Changes to an antibody Fv directed at a Streptomyces UbiC-associated domain

The target was the UbiC transcription regulator-associated domain-containing protein from Streptomyces.

Target sequence: MLEVAEVLPPADVAEALNLPEGGSAVLRHQLLLMDDEPAELVKSYHPLEIARGTAITERRRITGGTPALLADLGHPPRLSVDRVSARVPTQEQYKALRLPSDLPVLRTLRVVYSDDERPIEATVMVKAGHLYELQYEFTPD

Starting Fv, numbered sequentially along each chain: VH: QVQLQQSGADLVRPGASVKLSCTASGFFFSAYYMHWVKQRPEQGLEWIGRILALDDSIKYAPKFQDKATLTADTSSNTAYLQLSSLTSEDTAVYYCGRSTSESSWGQGTTLTVSS VL: DIVMTQSQKLMSTSVGDRVSITCKASQIINKDLAWYQQKPGQSPKPLIYLASRRQTGVPDRFTGSGSGTDFTLTINNVQSDDLADYFCLQEKDDPFTFGAGTKLELK

In silico complex, binder last:
């Protein structure tokens, strides 16, 4: 279910978005299902300067997707950086993802930058650690 | 340049309806809430409602739910305020506006309701 | 409806003075407060959003402060061009509501 609210974001999100001290962001919060089972908890945060007064605050799926909307609002996405970590689940995550006890989660903090390295979106994605793995491929010299 | 150009002054009879327009330029119209505000000297500024054209999301102040109808046309980047069953209480200046980190307001439309 | 109260209806000042205009909300509105300037025959001009952020092109002698229910617009080094009505607007809850305004005039 999609929730949209103005919130005080987590400290790492606030830092990633260069928010002023005590600054709020607009949260778009979803639980994604796979075969009717919880698969991923997604929290997308947008600075108030970008989101307030715009379609980002609507409690509906964004037609055409969020990247296109951000571009239409004058904030074209240019670069995306993911920070992936293993975490002990919060109580919210444990309940929402129906986690078995003592399992970690994979937490991705994705930050999207526009022109001039300006952060425009931070998304926290939380997946059950027993359902997902990361795969890297690279070619050595 | 963000610009909001409103329709010209109008003189109408009681009981009629009127449709005021607000044409936007310099931004992607359908992705922003467009607000309407009524101003009378003794009553101050009153928020009528807002519309988001992207998905036809409309909200009215309770006082205006039976008076005002908000619509938008994305092909012409124009928001409309329709006022029905006009009375002398509807004589006012009406503004459209975008309220963001870069707010912009139209020049206003004066509506006079008189016999 | 959230009532926005501007207790000062009229304020007289001199060029160069510092003036503080207050606005009080009947409920907590966090920082969802804007300030507008309006001169006769003109549309409202946006000054401040989110209680303290200046709109583009607004001189830095205009400053907004406050959070929760009590808000202040401060004008430092008042200029003759600052003589106008000043309105606060809450954007926390529908319907959005305005203060009744404070008129600033020269002594």
């Amino acid at each position: 279910m999609l929730e949209v609210a103005e919130v005080l974001p987590p400290a790492d999100v606030a830092e990633a978005l260069n928010l002023p001290e005590g600054g709020s962001a607009v949260l778009r919060h979803q639980l994604l299902l796979m075969d009717d089972e919880p698969a991923e908890l997604v929290k997308s945060y947008h600075p108030l300067e970008i989101a307030r007064g715009t379609a980002i605050t609507e409690r509906r799926r964004i037609t055409g997707g969020t990247p296109a909307l951000l571009a239409d609002l004058g904030h074209p996405p240019r670069l995306s950086v993911d920070r992936v970590s293993a975490r002990v689940p919060t109580q919210e995550q444990y309940k929402a993802l129906r986690l078995p006890s003592d399992l970690p989660v994979l937490r991705t903090l994705r930050v999207v930058y526009s022109d001039d390295e300006r952060p425009i979106e931070a998304t926290v994605m939380v997946k059950a650690g027993h359902l997902y793995e990361l795969q890297y491929e690279f070619t050595p010299d | 340049q963000v610009q909001l150009q409103q329709s010209g002054a109008d003189l109408v009879r009681p009981g009629a309806s009127v449709k005021l327009s607000c044409t936007a330029s310099g931004f992607f119209f359908s992705a922003y809430y467009m607000h309407w505000v009524k101003q009378r000297p003794e009553q101050g500024l009153e928020w009528i409602g807002r519309i988001l054209a992207l998905d036809d999301s409309i909200k009215y102040a309770p006082k205006f739910q039976d008076k005002a109808t908000l619509t938008a046309d994305t092909s012409s980047n124009t928001a409309y305020l329709q006022l029905s069953s006009l009375t002398s209480e509807d004589t006012a200046v009406y503004y459209c506006g975008r309220s963001t980190s870069e707010s912009s307001w139209g020049q206003g439309t004066t509506l006079t309701v008189s016999s | 409806d959230i009532v926005m109260t501007q207790s000062q209806k009229l304020m007289s000042t001199s060029v160069g003075d510092r003036v503080s205009i207050t606005c009080k909300a009947s409920q907590i509105i966090n920082k969802d407060l804007a300030w507008y300037q309006q001169k006769p025959g003109q549309s409202p001009k946006p000054l401040i959003y989110l209680a303290s952020r200046r709109q583009t092109g607004v001189p830095d002698r205009f400053t907004g402060s406050g959070s929760g229910t009590d808000f202040t617009l401060t004008i430092n080094n008042v200029q003759s061009d600052d003589l106008a009505d000043y309105f606060c607007l809450q954007e926390k809850d529908d319907p959005f509501t305005f203060g009744a305004g404070t008129k600033l005039e020269l002594k």

All structures and binding outcomes described here were computed predictions, and none was measured.

In the first round, as a result of heavy-chain D55S, predicted affinity was gained. Asp55, in CDR-H2, had placed its negative charge close to that of target Glu58. Serine formed a hydrogen bond with this glutamate and kept the backbone hydrogen bond to target Arg60, so relief of charge repulsion was the likely benefit. The variant became the incumbent, the best design so far, on which further changes were made and against which they were judged.

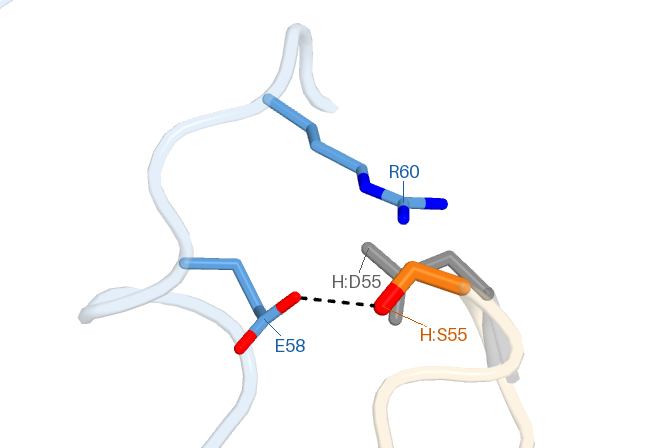
Heavy-chain D55S beside target Glu58 and Arg60, with the old side chain gray, the new one orange and target residues blue. Each close-up shows one of several predicted models, with close polar atoms joined by dashes; only those that persist from model to model count as bonds in the text.

When heavy-chain S57Y + light-chain D32K was introduced in the second round, modelled binding became looser. In CDR-H2, Tyr57 rested against target Glu58 where serine had hydrogen-bonded to it, and heavy-chain Tyr33 and Ser55 lost their packing and hydrogen bond, respectively, with the same glutamate. In CDR-L1, Lys32 turned a repulsion with target Glu6 into a salt bridge but gave up the aspartate's bridge to target Arg52, which gained other partners on both chains. Disruption around Glu58 may have outweighed these gains, although the changes were not tested separately. Neither was kept.

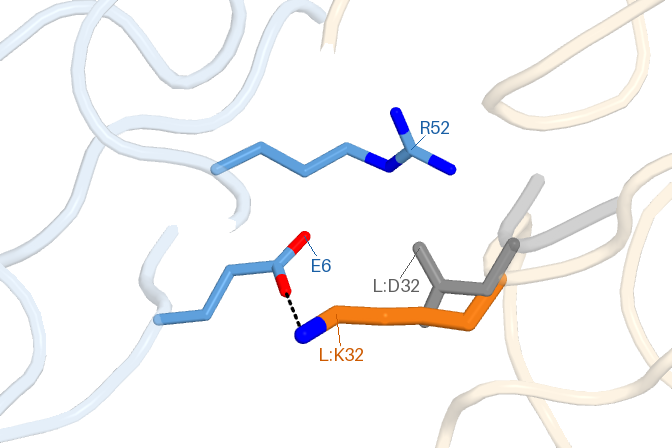
Light-chain D32K with target Glu6 and Arg52.

The heavy-chain Y33L variant of the third round lost predicted affinity and was set aside. Tyr33, in CDR-H1, had lain across target Gly53, Thr54 and Glu58 and hydrogen-bonded to the glutamate. Leucine preserved the main-chain hydrogen bond with Gly53 and some packing, but it missed Thr54 and had no hydroxyl to offer Glu58. Heavy-chain Ser55 also lost its bond to Glu58, and a new salt bridge from heavy-chain Arg50 to that residue apparently did not compensate.

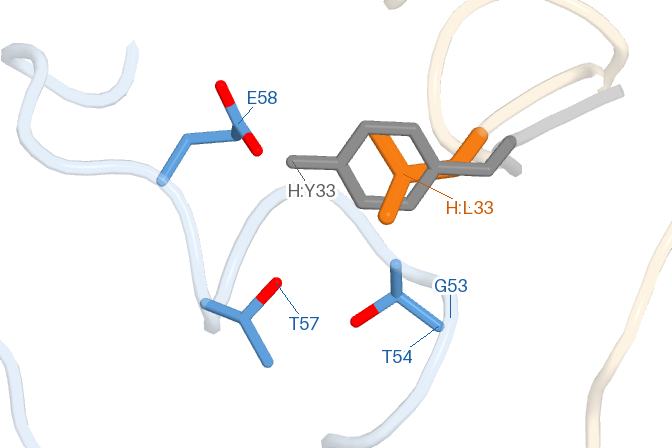
Heavy-chain Y33L with target Gly53, Thr54, Thr57 and Glu58.

The fourth round considered heavy-chain F28R+S101Y, which worsened computed binding. In CDR-H1, Arg28 lay against target Asp72 as phenylalanine had and added a salt bridge. In CDR-H3, Tyr101 still touched target Glu49 but lacked the serine's hydrogen bond to its backbone, while light-chain Leu50 lost contact with target Leu48. A bulky ring may have been unable to reproduce the close approach of serine, though this pair alone could not assign responsibility. The incumbent stood.

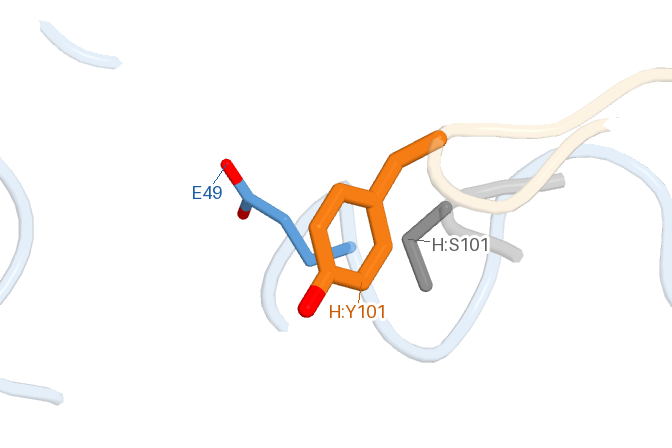
Heavy-chain S101Y with target Glu49.

Heavy-chain Y33V, in the fifth round, could be called a loser for predicted binding and was discarded. Valine retained the main-chain bond and packing with target Gly53 but reached neither Thr54 nor Glu58, and light-chain Leu50 came away from target Arg52. Taken with the leucine result, this suggested that hydrophobicity alone was insufficient at position 33, where the reach and hydroxyl of tyrosine seemed to matter.

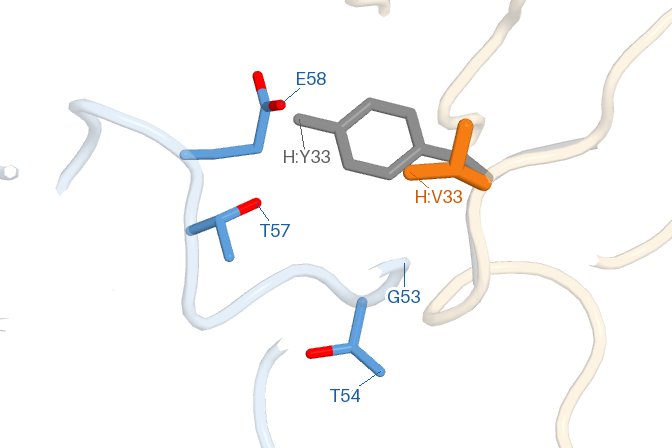
Heavy-chain Y33V with target Gly53, Thr54, Thr57 and Glu58.

In the presence of heavy-chain F28Y, in the sixth round, modelled binding appeared essentially unaffected. Either ring rested on target Asp72, and the added hydroxyl found no new partner on the target. The incumbent kept its phenylalanine.

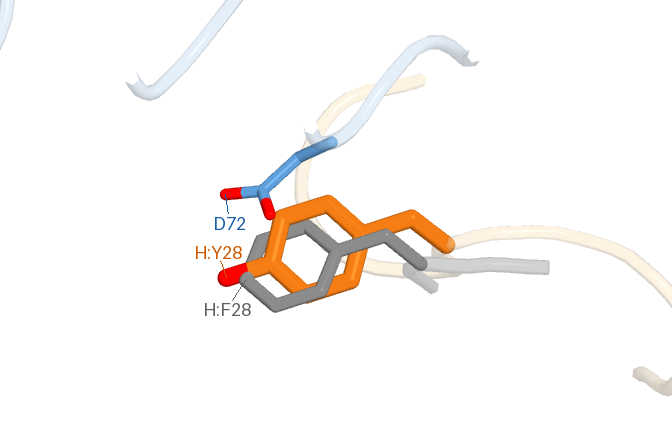
Heavy-chain F28Y with target Asp72.

As a result of heavy-chain Y33L+L52F, in the seventh round, a great deal of predicted affinity was lost. Leu52, in CDR-H2, had fitted against target Ala55 and Glu58, adjoining the surface covered by heavy-chain Tyr33. The variant could not be placed reliably on the target, so its contacts were unknown, and it was dropped. Because Y33L alone had been less damaging, the larger residue at position 52 probably added to the harm, perhaps through crowding.

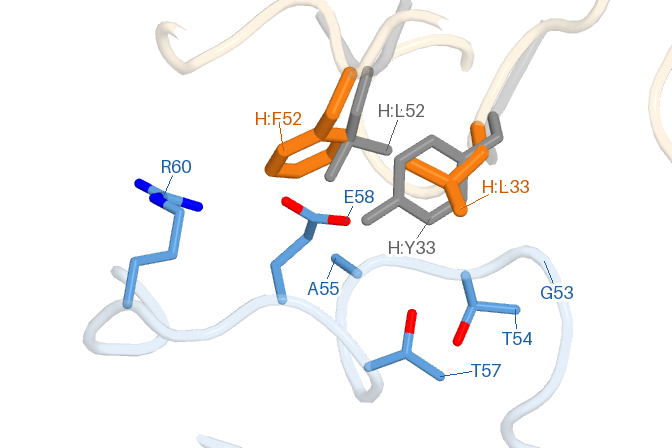
Heavy-chain Y33L+L52F with target Gly53, Thr54, Ala55, Thr57, Glu58 and Arg60.

Introducing heavy-chain S101G + light-chain L50P in the eighth round gave much looser predicted binding. Ser101 had bonded to the backbone of target Glu49, and Leu50, in CDR-L2, had leaned on target Leu48 and Arg52. No dependable arrangement of the new complex emerged. Glycine removed a hydroxyl and proline could have distorted its loop, so either change might have been responsible, and neither was carried forward.

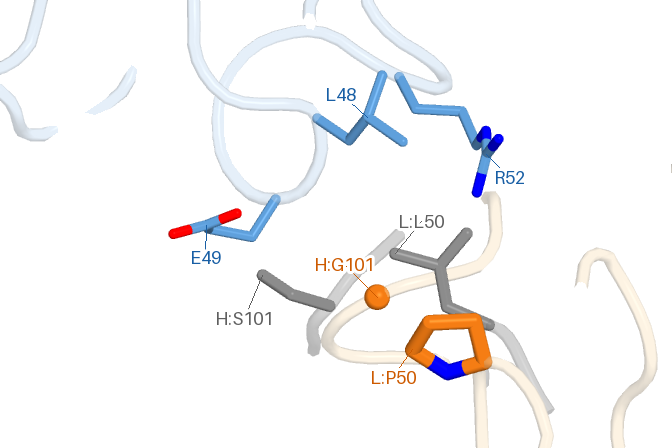
Heavy-chain S101G + light-chain L50P with target Leu48, Glu49 and Arg52.

In the ninth round, the heavy-chain F28R variant kept about the same predicted affinity and did not replace the incumbent. Arginine exchanged packing against target Asp72 for a salt bridge, and light-chain Asp32 gained packing with target Arg52. Surface salt bridges often yield little because both charges must shed water, which could explain the even trade. The result also pointed to S101Y as the likelier cause of the loss in the fourth round.

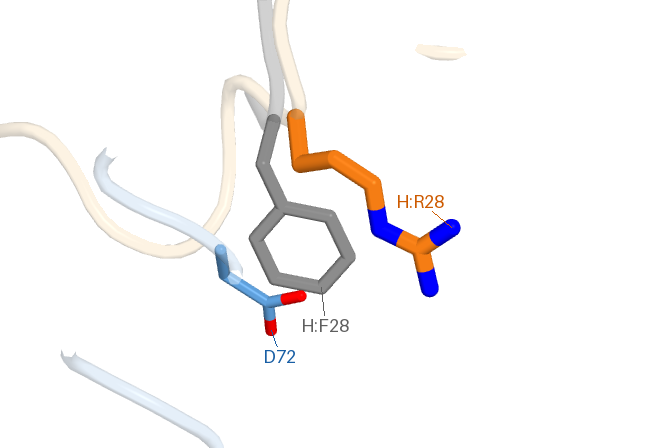
Heavy-chain F28R with target Asp72.

The tenth round considered heavy-chain S55D+S99E, which greatly worsened computed binding and was rejected. The first change restored the aspartate near target Glu58, in place of a hydrogen-bonding serine. The second put a longer, acidic side chain in CDR-H3, where Ser99 had only grazed target Arg52 and Gly53. The modelled complex was too uncertain for contacts to be read. Renewed repulsion plausibly contributed, and the size of the loss hinted that Glu99 was also poorly accommodated.

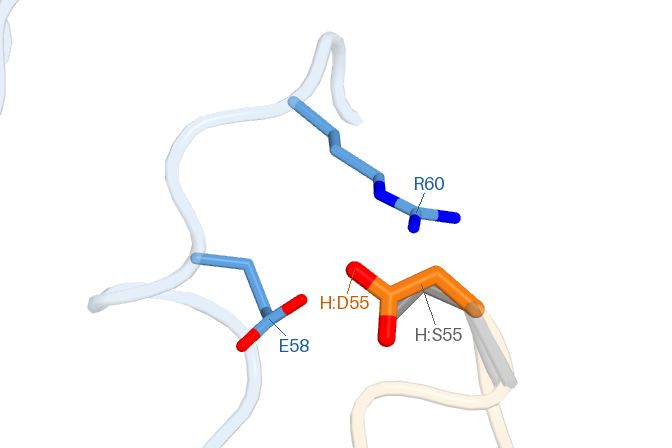
Heavy-chain S55D, with the variant laid onto the incumbent's pose, beside target Glu58 and Arg60.

Heavy-chain A31F, in the eleventh round, was a loser for predicted binding by a wide margin and was not retained. Ala31, in CDR-H1, had shared a main-chain hydrogen bond with target Ala55, whereas the variant had no trustworthy bound position. Such a bond draws the backbones close together, and there was probably too little room for a phenyl ring.

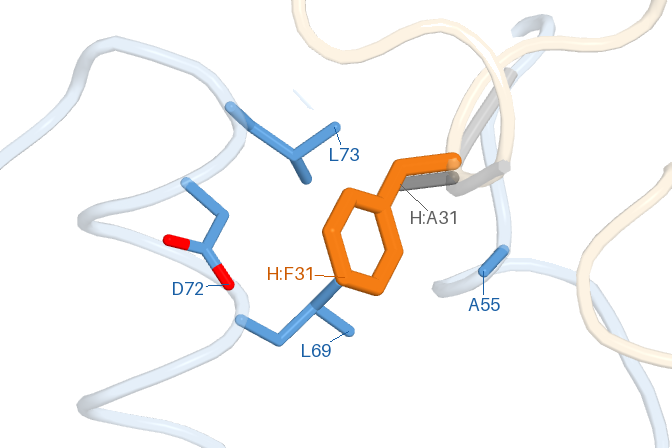
Heavy-chain A31F with target Ala55, Leu69, Asp72 and Leu73.

In the presence of light-chain D32H, in the twelfth round, modelled binding appeared enhanced. Asp32 had formed a salt bridge with target Arg52 at the price of sitting near the like charge of target Glu6. Histidine, polar and usually neutral, surrendered the bridge and hydrogen-bonded to Glu6. It may have suited a site between opposite charges by repelling neither. Lysine had also engaged Glu6, but its pairing with heavy-chain S57Y prevented a direct comparison. D32H joined heavy-chain D55S in the incumbent.

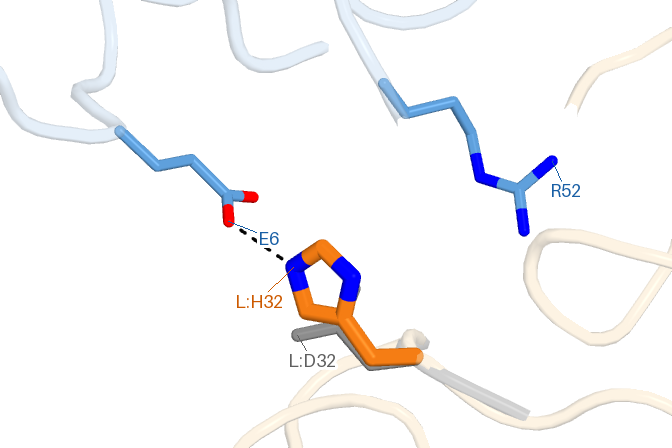
Light-chain D32H with target Glu6 and Arg52.

As a result of heavy-chain F28I+A31G, in the thirteenth round, predicted affinity was gained, and both changes entered the incumbent. Ile28 took over the packing against target Asp72. Gly31 kept the main-chain bond with target Ala55 while losing the alanine's contact with target Leu73, and heavy-chain Ser101 gained a hydrogen bond to the side chain of target Glu49. The local contacts did not readily explain the gain. Smaller residues may have let CDR-H1 settle more comfortably, but neither change could be credited alone.

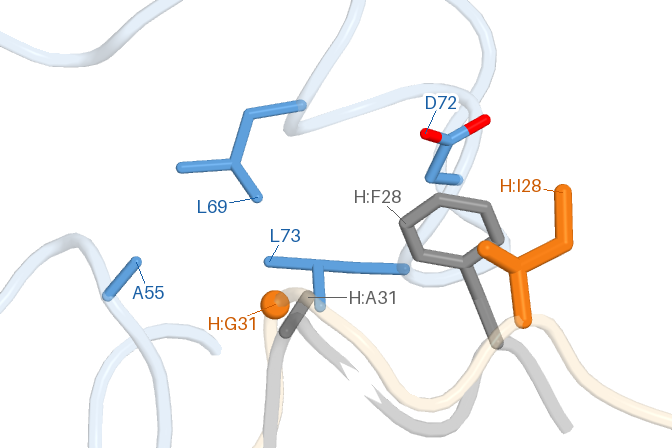
Heavy-chain F28I+A31G with target Ala55, Leu69, Asp72 and Leu73.

When light-chain Y49M was introduced in the fourteenth round, computed binding held roughly steady, and the incumbent remained. This framework tyrosine had hydrogen-bonded to target Glu49 and lain against both Glu49 and Arg52, whereas methionine made no consistent contact. Heavy-chain Ser101 traded its bond to the Glu49 side chain for packing, and light-chain Leu50 parted from target Leu48. The contacts did not reveal why these losses cost so little.

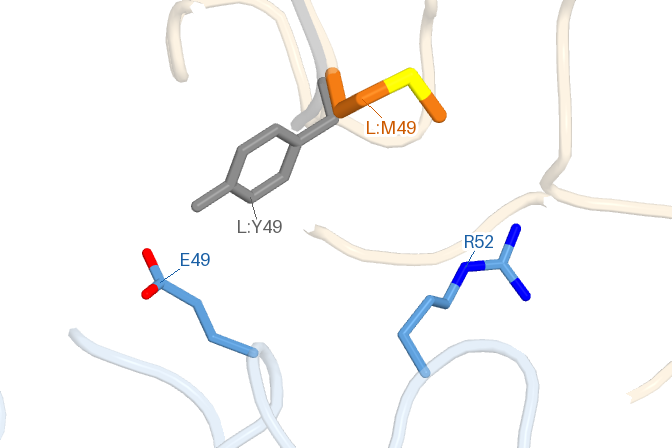
Light-chain Y49M with target Glu49 and Arg52.

The fifteenth round considered heavy-chain Y32G+T100D, which severely worsened predicted binding. Tyr32, in CDR-H1, had packed against target Thr54 and Leu73 and bonded to the Leu73 backbone, but glycine scarcely reached this surface. In CDR-H3, Asp100 stayed against target Gly53 without the threonine's backbone bond to target Arg52. Heavy-chain Ser99 picked up such a bond and light-chain Leu50 met target Glu49, yet heavy-chain Tyr33 lost Thr54 and heavy-chain Ser101 lost its hydrogen bonds to Glu49. Removal of the ring was a plausible cause, although the added charge could not be excluded. Neither change was kept.

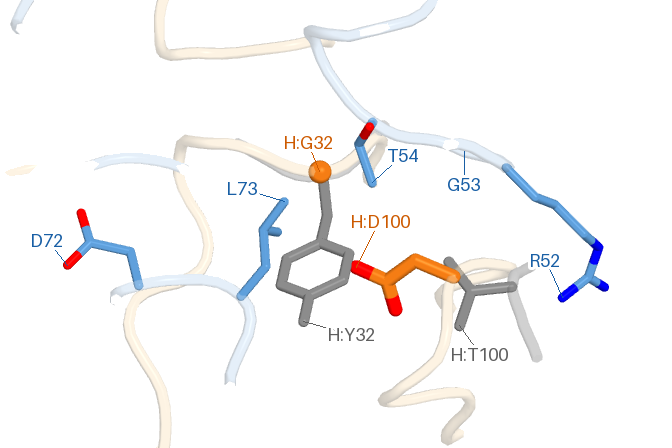
Heavy-chain Y32G+T100D with target Arg52, Gly53, Thr54, Asp72 and Leu73.

The best design overall was thus that of the thirteenth round, carrying heavy-chain F28I+A31G+D55S and light-chain D32H. It was predicted to bind far better than the starting Fv, with a confidently modelled interface.

Final Fv: VH: QVQLQQSGADLVRPGASVKLSCTASGFIFSGYYMHWVKQRPEQGLEWIGRILALSDSIKYAPKFQDKATLTADTSSNTAYLQLSSLTSEDTAVYYCGRSTSESSWGQGTTLTVSS VL: DIVMTQSQKLMSTSVGDRVSITCKASQIINKHLAWYQQKPGQSPKPLIYLASRRQTGVPDRFTGSGSGTDFTLTINNVQSDDLADYFCLQEKDDPFTFGAGTKLELK

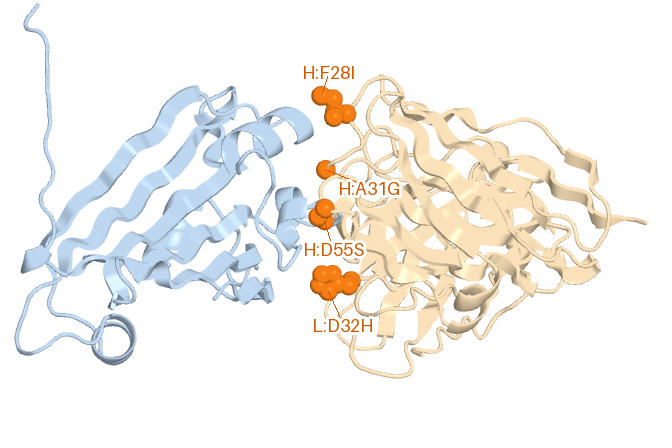
The whole final complex, with the target pale blue, the binder pale orange and side chains that differ from the start as orange spheres.

Overall, the predictions favored a binder whose CDR-H1 lay close along target Gly53 to Ala55, held by main-chain hydrogen bonds from heavy-chain positions 31 and 33. They favored a very small residue at 31, tyrosine over leucine or valine at 33 and, on the evidence of a paired change, tyrosine at 32. Heavy-chain position 28 was permissive, accepting aromatic, aliphatic and basic side chains. Near the target's acidic residues, uncharged hydrogen-bonding groups were preferred: serine at heavy-chain 55 beside Glu58, histidine at light-chain 32 beside Glu6 and, less certainly, serines at heavy-chain 57 and 101 beside Glu58 and Glu49. Leucines at heavy-chain 52 and light-chain 50 supplied packing, while light-chain Tyr49 appeared replaceable. Light-chain Arg53 and Glu91 formed salt bridges with target Glu49 and Arg52, respectively, though their importance went untested. The predictions argued against acidic side chains next to target Glu58 or Glu6, against added bulk at heavy-chain 31 and probably 52, 57 and 101, and against trimming the CDR-H1 tyrosines.